# Fitting a nanobody to a bacterial single-stranded DNA-binding protein

The site on this single-stranded DNA-binding protein from Flavobacteriia posed a mixed chemical problem. Its strands carried aliphatic side chains right beside charged and polar ones, so a binder had to cover greasy surface without stranding groups that need hydrogen bonds.

Target, possibly one domain of the protein: MSLRNKITLIGRTGKDVEIVQFENGKLAKVSLATSDYYTNALGEKVEETQWHNLVCNGKLADLMEKYVEKGKEIAVEGKVVYRNYDDKEGQKRYITEVRVDQLVLLGSK

Starting nanobody: QVQLVETGGGLVQPGGSLRLSCTASGFTFTVNIWTWYRQAPGKQRELVAVIMSFGEPRNYTDSVRGRFTISRDNTKNMVYLQMNSLKPEDTAVYYCNVHSYDSWGQGTQVTVSS

The predicted pose of the binder on its target:
């Protein structure tokens, strides 16, 4: 496993897992919210939320499909992938994904 | 093949402390998430603590937060669970795990009884 590209996230899923079925396997996609709390220059407590696009396949996709619903708390590690595609209007779109290689289900939900 | 060995359990009075240890073979600790789970008689196995690959962040189930501390020593290939202020409801068999639900050790029994 490469340490040159590694990301660690703990957060809650924003919606149900999307499964994309292929002839030779499946891909699971889910958004993950991570929240940070800090005190700003005015002394106010602030919540900052970041959204991450998680993607996995194989055994991890099966686990996500079976056990991960909207609002589930999970811990993941993986790598960051930057890619693009052309939308239906021909415009180039950029997406950042986390390719998950380790998943831990947190909490009871 | 990953092999997991838990040690450090025992009988202790309420309010006491125990330190559990976990040794694993068959892979390198430096790139794996580690967890502790526990299972009381007649209950499902539940997550207790998690430590991410480089030692942070760490997370705990609410019932043990502030009392238990998970840690790791990558030079010895060991993961620990320091359990303080133990309560009867902490009585269970404790298991360590490496982000896999299909490979478990025998666990170590913790019994908290007056």

Nothing here was made or assayed, so all structures and binding effects are predictions. Numbering is sequential along each chain, not by an antibody scheme. Every substitution was in the binder, and "the parent" means the best design up to that point.

## 1. M52I

The predicted effect of M52I on binding was severely detrimental. In CDR2, M52 had lain against the target's T8, I10, A75 and E77, but the variant gave no reliable complex. Isoleucine is also hydrophobic, so its shorter, β-branched shape was the likely problem.

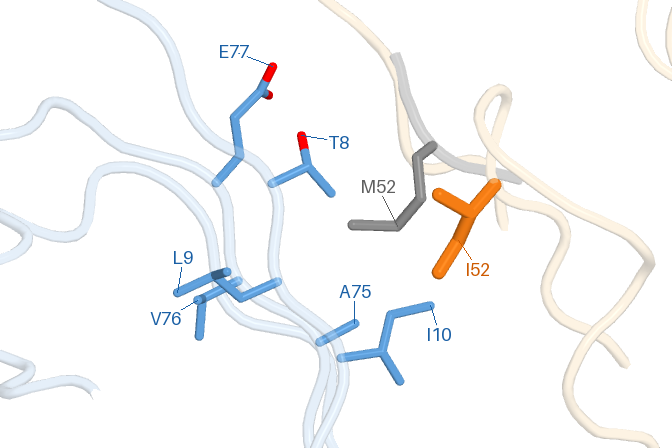
M52I near target T8, I10, A75 and E77, with the old side chain gray, the new one orange and target residues blue. Dashes in these pictures mark polar contacts in a single prediction; the text follows the consensus of the predictions, so the two can differ.

## 2. V31Q and F54L

Predicted binding after V31Q and F54L was about on par with the parent's. Q31 in CDR1 kept the backbone hydrogen bond to target Q102 and the contact with M1, but left L3. L54 met target L3 and K6, as phenylalanine had. Elsewhere, binder V50 gained packing on target V104, while binder Y101 lost a hydrogen bond to target L105. The parent stayed.

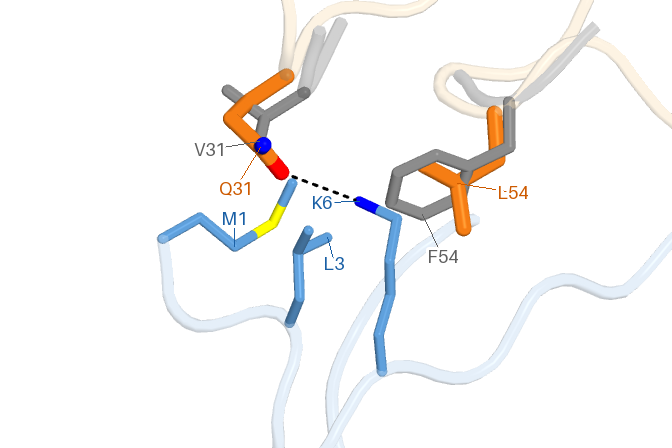
V31Q and F54L near target M1, L3 and K6.

## 3. T35M and S53H

T35M and S53H together strongly disfavored binding in the model, leaving no trustworthy pose. Binder T35 had rested on target V104, and S53 had hydrogen-bonded to target E77 through both backbone and side chain. Either larger replacement could have crowded its site.

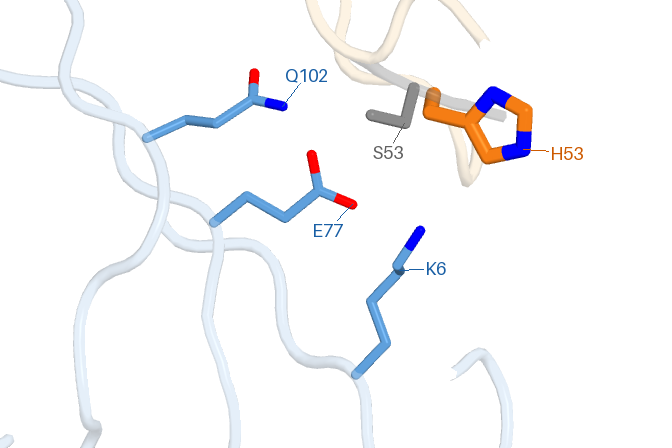
S53H near target K6, E77 and Q102.

## 4. V50K

The binder with V50K was expected to bind far less avidly than the parent, and could not be placed with confidence. V50 in CDR2 had only grazed target L106, but lysine probably brought a long, charged side chain into greasy surroundings with nothing to compensate it.

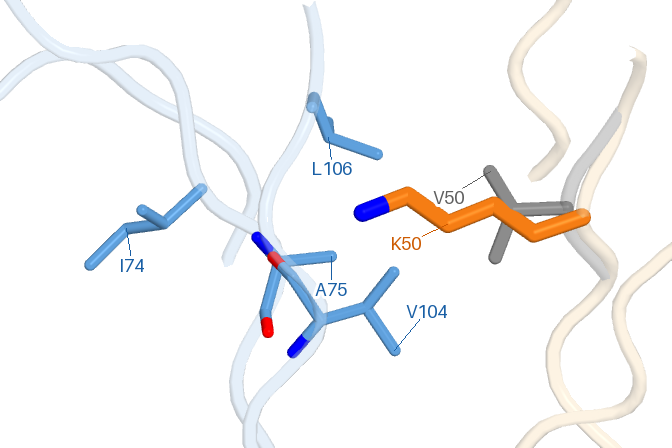
V50K, laid onto the parent's pose, near target I74, A75, V104 and L106.

## 5. H99A and Y101G

Against the target, the H99A/Y101G variant was predicted to outperform the parent, and it became the new parent. This CDR3 pair gave up contacts. H99 had packed on target Q102, whereas alanine only brushed Q102, L103 and V104. Y101's packing and hydrogen bond with target L105 disappeared.

Framework L47, however, now reached target V104. Removing bulk may have let the binder settle better, though neither substitution can be credited alone.

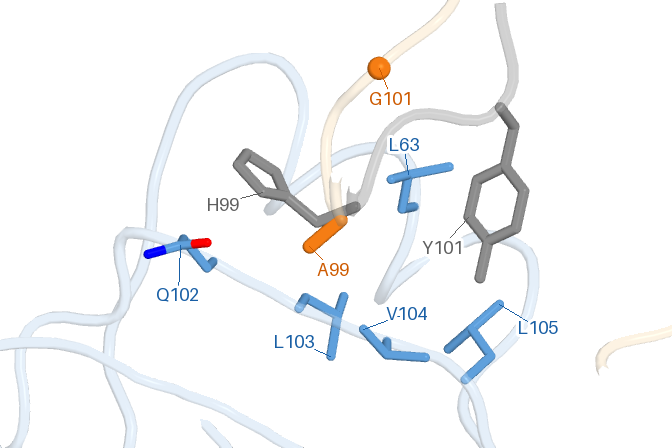
H99A and Y101G near target Q102, L103, V104 and L105.

## 6. N32T and P57L

The predicted effect of N32T and P57L was weaker binding, so neither was kept. Binder position 32 skimmed target Q102 before and after. P57 in CDR2 had covered target T8 and I10, while leucine met only I10. Losing proline may also have loosened the loop.

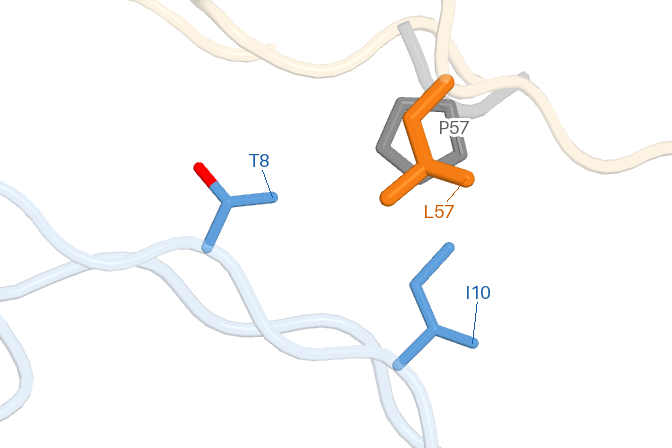
P57L near target T8 and I10.

## 7. T35R and P57D

The computed effect of T35R and P57D was very unfavorable, and no dependable complex emerged. Both put charge where the binder had packed against uncharged target residues: V104 for T35, and T8 and I10 for P57. The cost of desolvating either could explain the result.

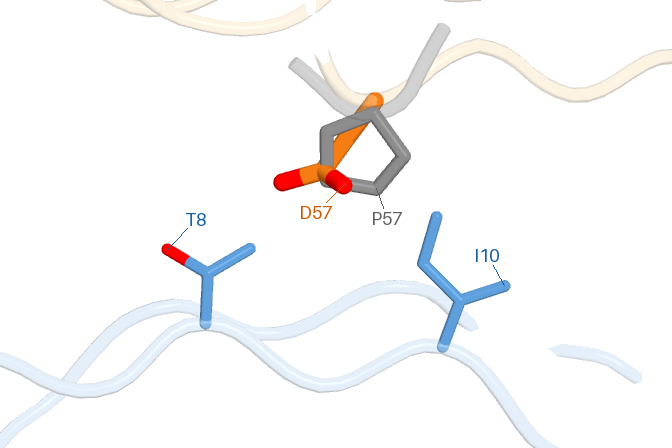
P57D near target T8 and I10.

## 8. A99M and S100H

Modelled binding after A99M and S100H was worse than the parent's. M99 packed on target Q102 and H100 on the helix residues L60 and L63, but the backbone hydrogen bond from binder position 100 to target K59 was gone. The added packing apparently did not pay for that loss or for the extra bulk.

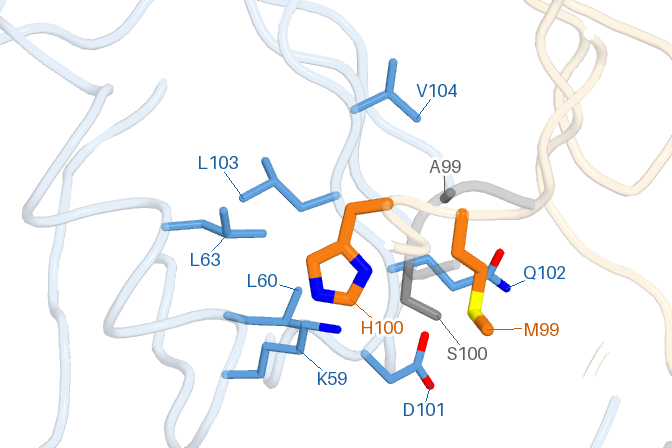
A99M and S100H near target K59, L60, L63 and Q102.

## 9. N32Y and S100Q

N32Y and S100Q favored binding in the prediction, and both were carried forward. Y32 packed on target M1, where asparagine had just skimmed Q102. Q100 traded serine's backbone bond to target K59 for packing on L60 and L103 and a hydrogen bond to the L103 backbone. Glutamine suits such a spot, since its methylenes can lie against leucine while its amide reaches the main chain. Binder N59 also picked up target L106.

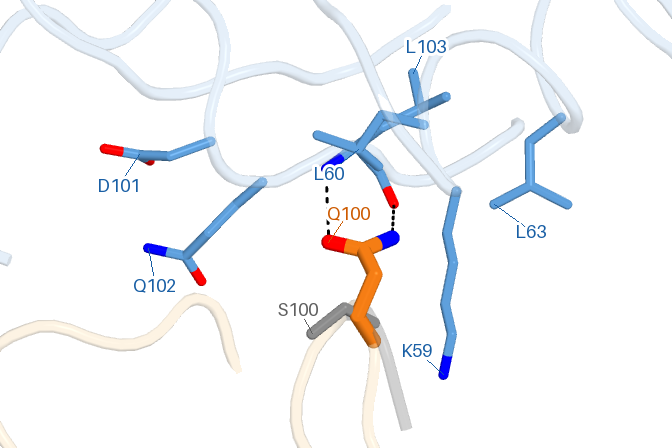
S100Q near target K59, L60, L63 and L103.

## 10. Q100M and D102R

The binder with Q100M and D102R was predicted to bind much less avidly, with no credible pose. Methionine lacked the amide that had bonded to the target's L103 backbone. Binder D102 had been in light contact with target K59, so arginine probably turned attraction into repulsion. Either could have been responsible.

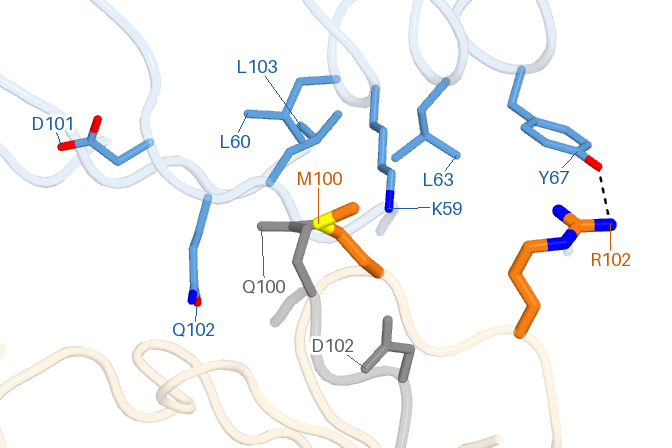
Q100M and D102R near target K59, L60 and L103.

## 11. I33F and V50T

Against the target, the I33F/V50T variant performed far worse in the model, and its placement was uncertain. I33 in CDR1 had sat among target E77, Q102 and V104, with its backbone bonded to Q102, and a ring may not have fitted there. V50 by now packed on target V104, where threonine would swap a methyl for a hydroxyl.

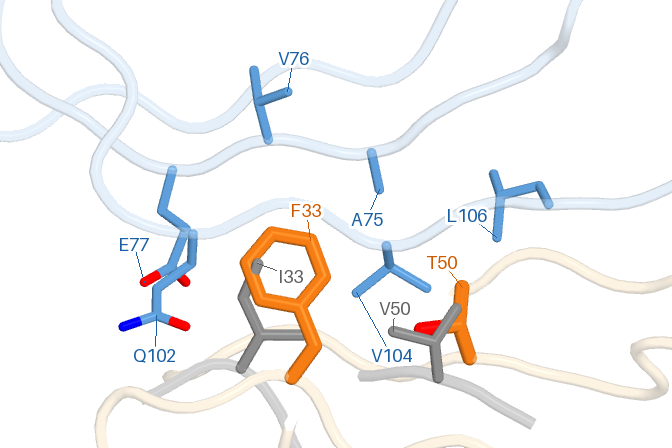
I33F and V50T near target E77, Q102, V104 and L106.

## 12. I33N and E56Q

The expected effect of I33N and E56Q was much weaker binding, again without a convincing complex. Binder E56 had hardly met target T8, so suspicion fell mainly on position 33, where asparagine offered target V104 an amide in place of hydrocarbon.

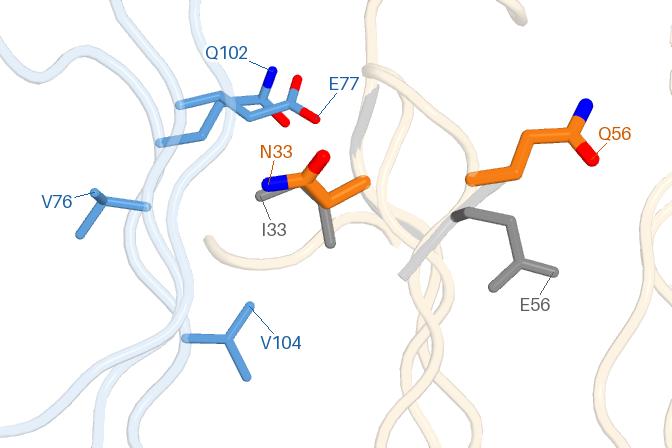
I33N and E56Q, laid onto the parent's pose, near target V76, E77, Q102 and V104.

## 13. T30E and Y32A

The predicted effect of T30E and Y32A was roughly neutral, and the parent was retained. Binder position 30 made no lasting contact either way. A32 lost the packing on target M1 and merely brushed Q102. That hinted, without proving it, that the gain in variant 9 owed more to Q100 than to Y32.

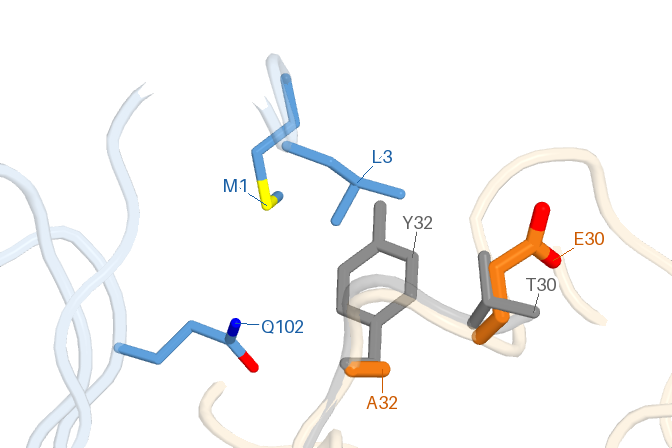
T30E and Y32A near target M1, L3 and Q102.

## 14. M52V and A99G

Computed binding after M52V and A99G was far below the parent's, with no well-defined pose. Binder M52 had spanned target I10, A75 and E77, and valine, like isoleucine earlier, probably lacked the reach. Glycine also removed a lightly contacting methyl from CDR3 and may have made the loop floppier.

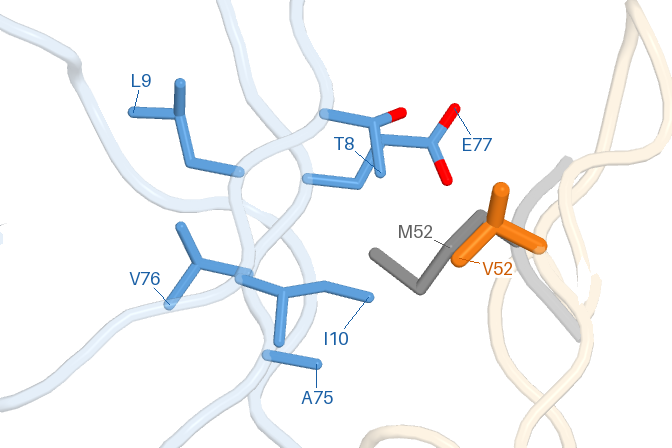
M52V near target T8, I10, A75 and E77.

## 15. S53Y and F54H

S53Y and F54H were predicted to disfavor binding strongly, and the complex became unreliable. F54 had lain against target K6, and S53 had bonded to target E77. As in variant 3, a ring replaced that small serine, suggesting limited room, though neither variant isolated it.

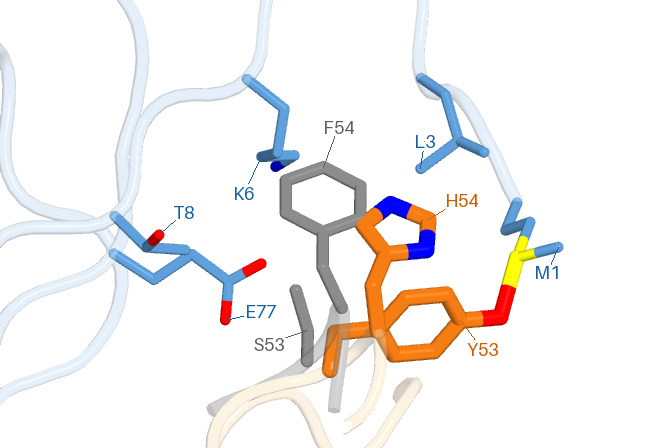
S53Y and F54H near target L3, K6 and E77.

## 16. P57L

With P57L alone, the binder was expected to bind less avidly than the parent. Yet leucine touched target T8 and I10, where this parent's proline met only I10, and binder N59 gained a hydrogen bond to target E73. Contacts therefore did not explain the decline. Proline's backbone restraint would fit both this result and variant 6.

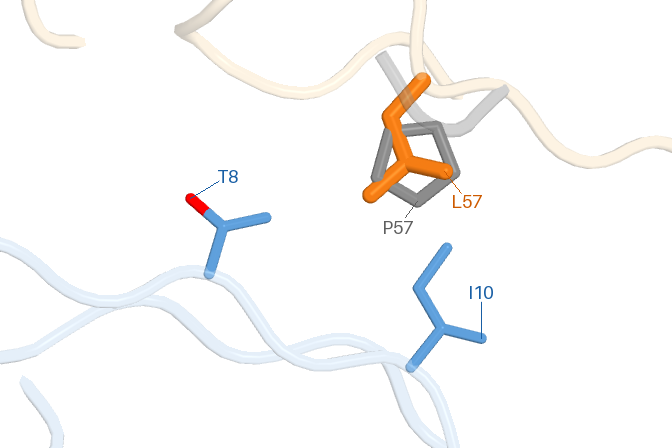
P57L near target T8 and I10.

## 17. F54Y

Against the target, the F54Y variant was predicted to fall short of the parent. Both rings packed on target K6, so the contacts gave no explanation. The added hydroxyl may have been partly buried without a partner.

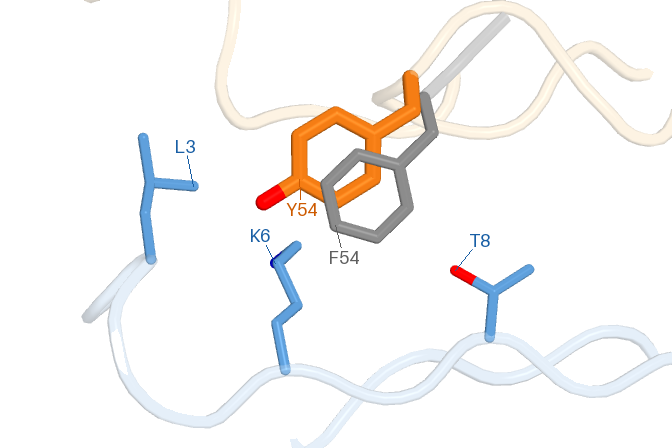
F54Y near target L3, K6 and T8.

## 18. W34M

The predicted effect of W34M was stronger binding, and it was kept. Neither side chain at this CDR1 position made steady contact with the target. Binder Y32, I33 and V50 gained packing on target Q102, V76 and L106 respectively, while Q100 lost its packing on L103. The effect was presumably indirect, with a smaller residue letting its neighbors shift.

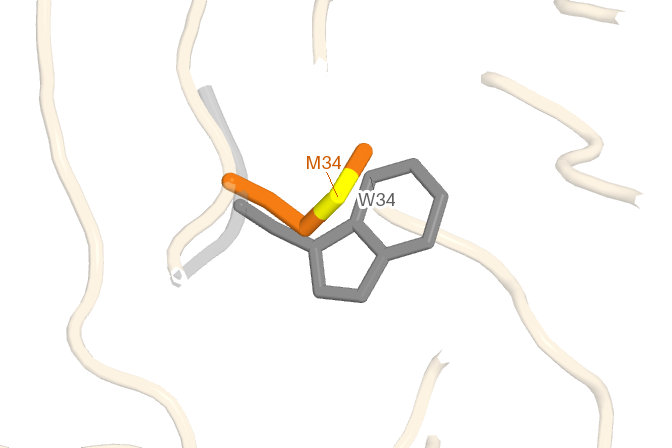
W34M, with no target residue close enough to be drawn.

## What this target wants

The best design carried N32Y, W34M, H99A, S100Q and Y101G. It had a confidently modelled interface and was predicted to bind far better than the start.

Final nanobody: QVQLVETGGGLVQPGGSLRLSCTASGFTFTVYIMTWYRQAPGKQRELVAVIMSFGEPRNYTDSVRGRFTISRDNTKNMVYLQMNSLKPEDTAVYYCNVAQGDSWGQGTQVTVSS

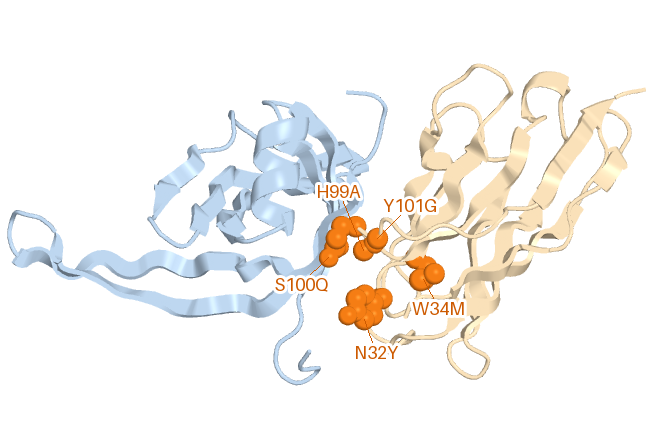
The final complex, with the target pale blue, the binder pale orange and side chains that differ from the start as orange spheres.

The predictions favored compact, largely nonpolar cover for target V104 and L106, supplied by binder I33, T35, L47 and V50. Over target T8 and I10, they favored flexible, unbranched methionine at 52 and proline at 57.

Polar anchors completed the interface. The backbones of binder V31 and I33 bonded to target Q102, and the small S53 to E77. In CDR3, the favored arrangement had small residues at 99 and 101, glutamine at 100 lying on target L60 and L63 while bonding to the backbone of D101 and L103, and binder D102 in a salt bridge with K59. Methionine was preferred to tryptophan at 34, while positions 30 to 32 appeared tolerant.

The predictions argued against β-branching at 52, leucine at 57, tyrosine at 54 and charge at 50. On the weaker evidence of paired substitutions, they also discouraged bulk at 33, 35 and 53, a polar side chain at 33, and positive charge facing target K59.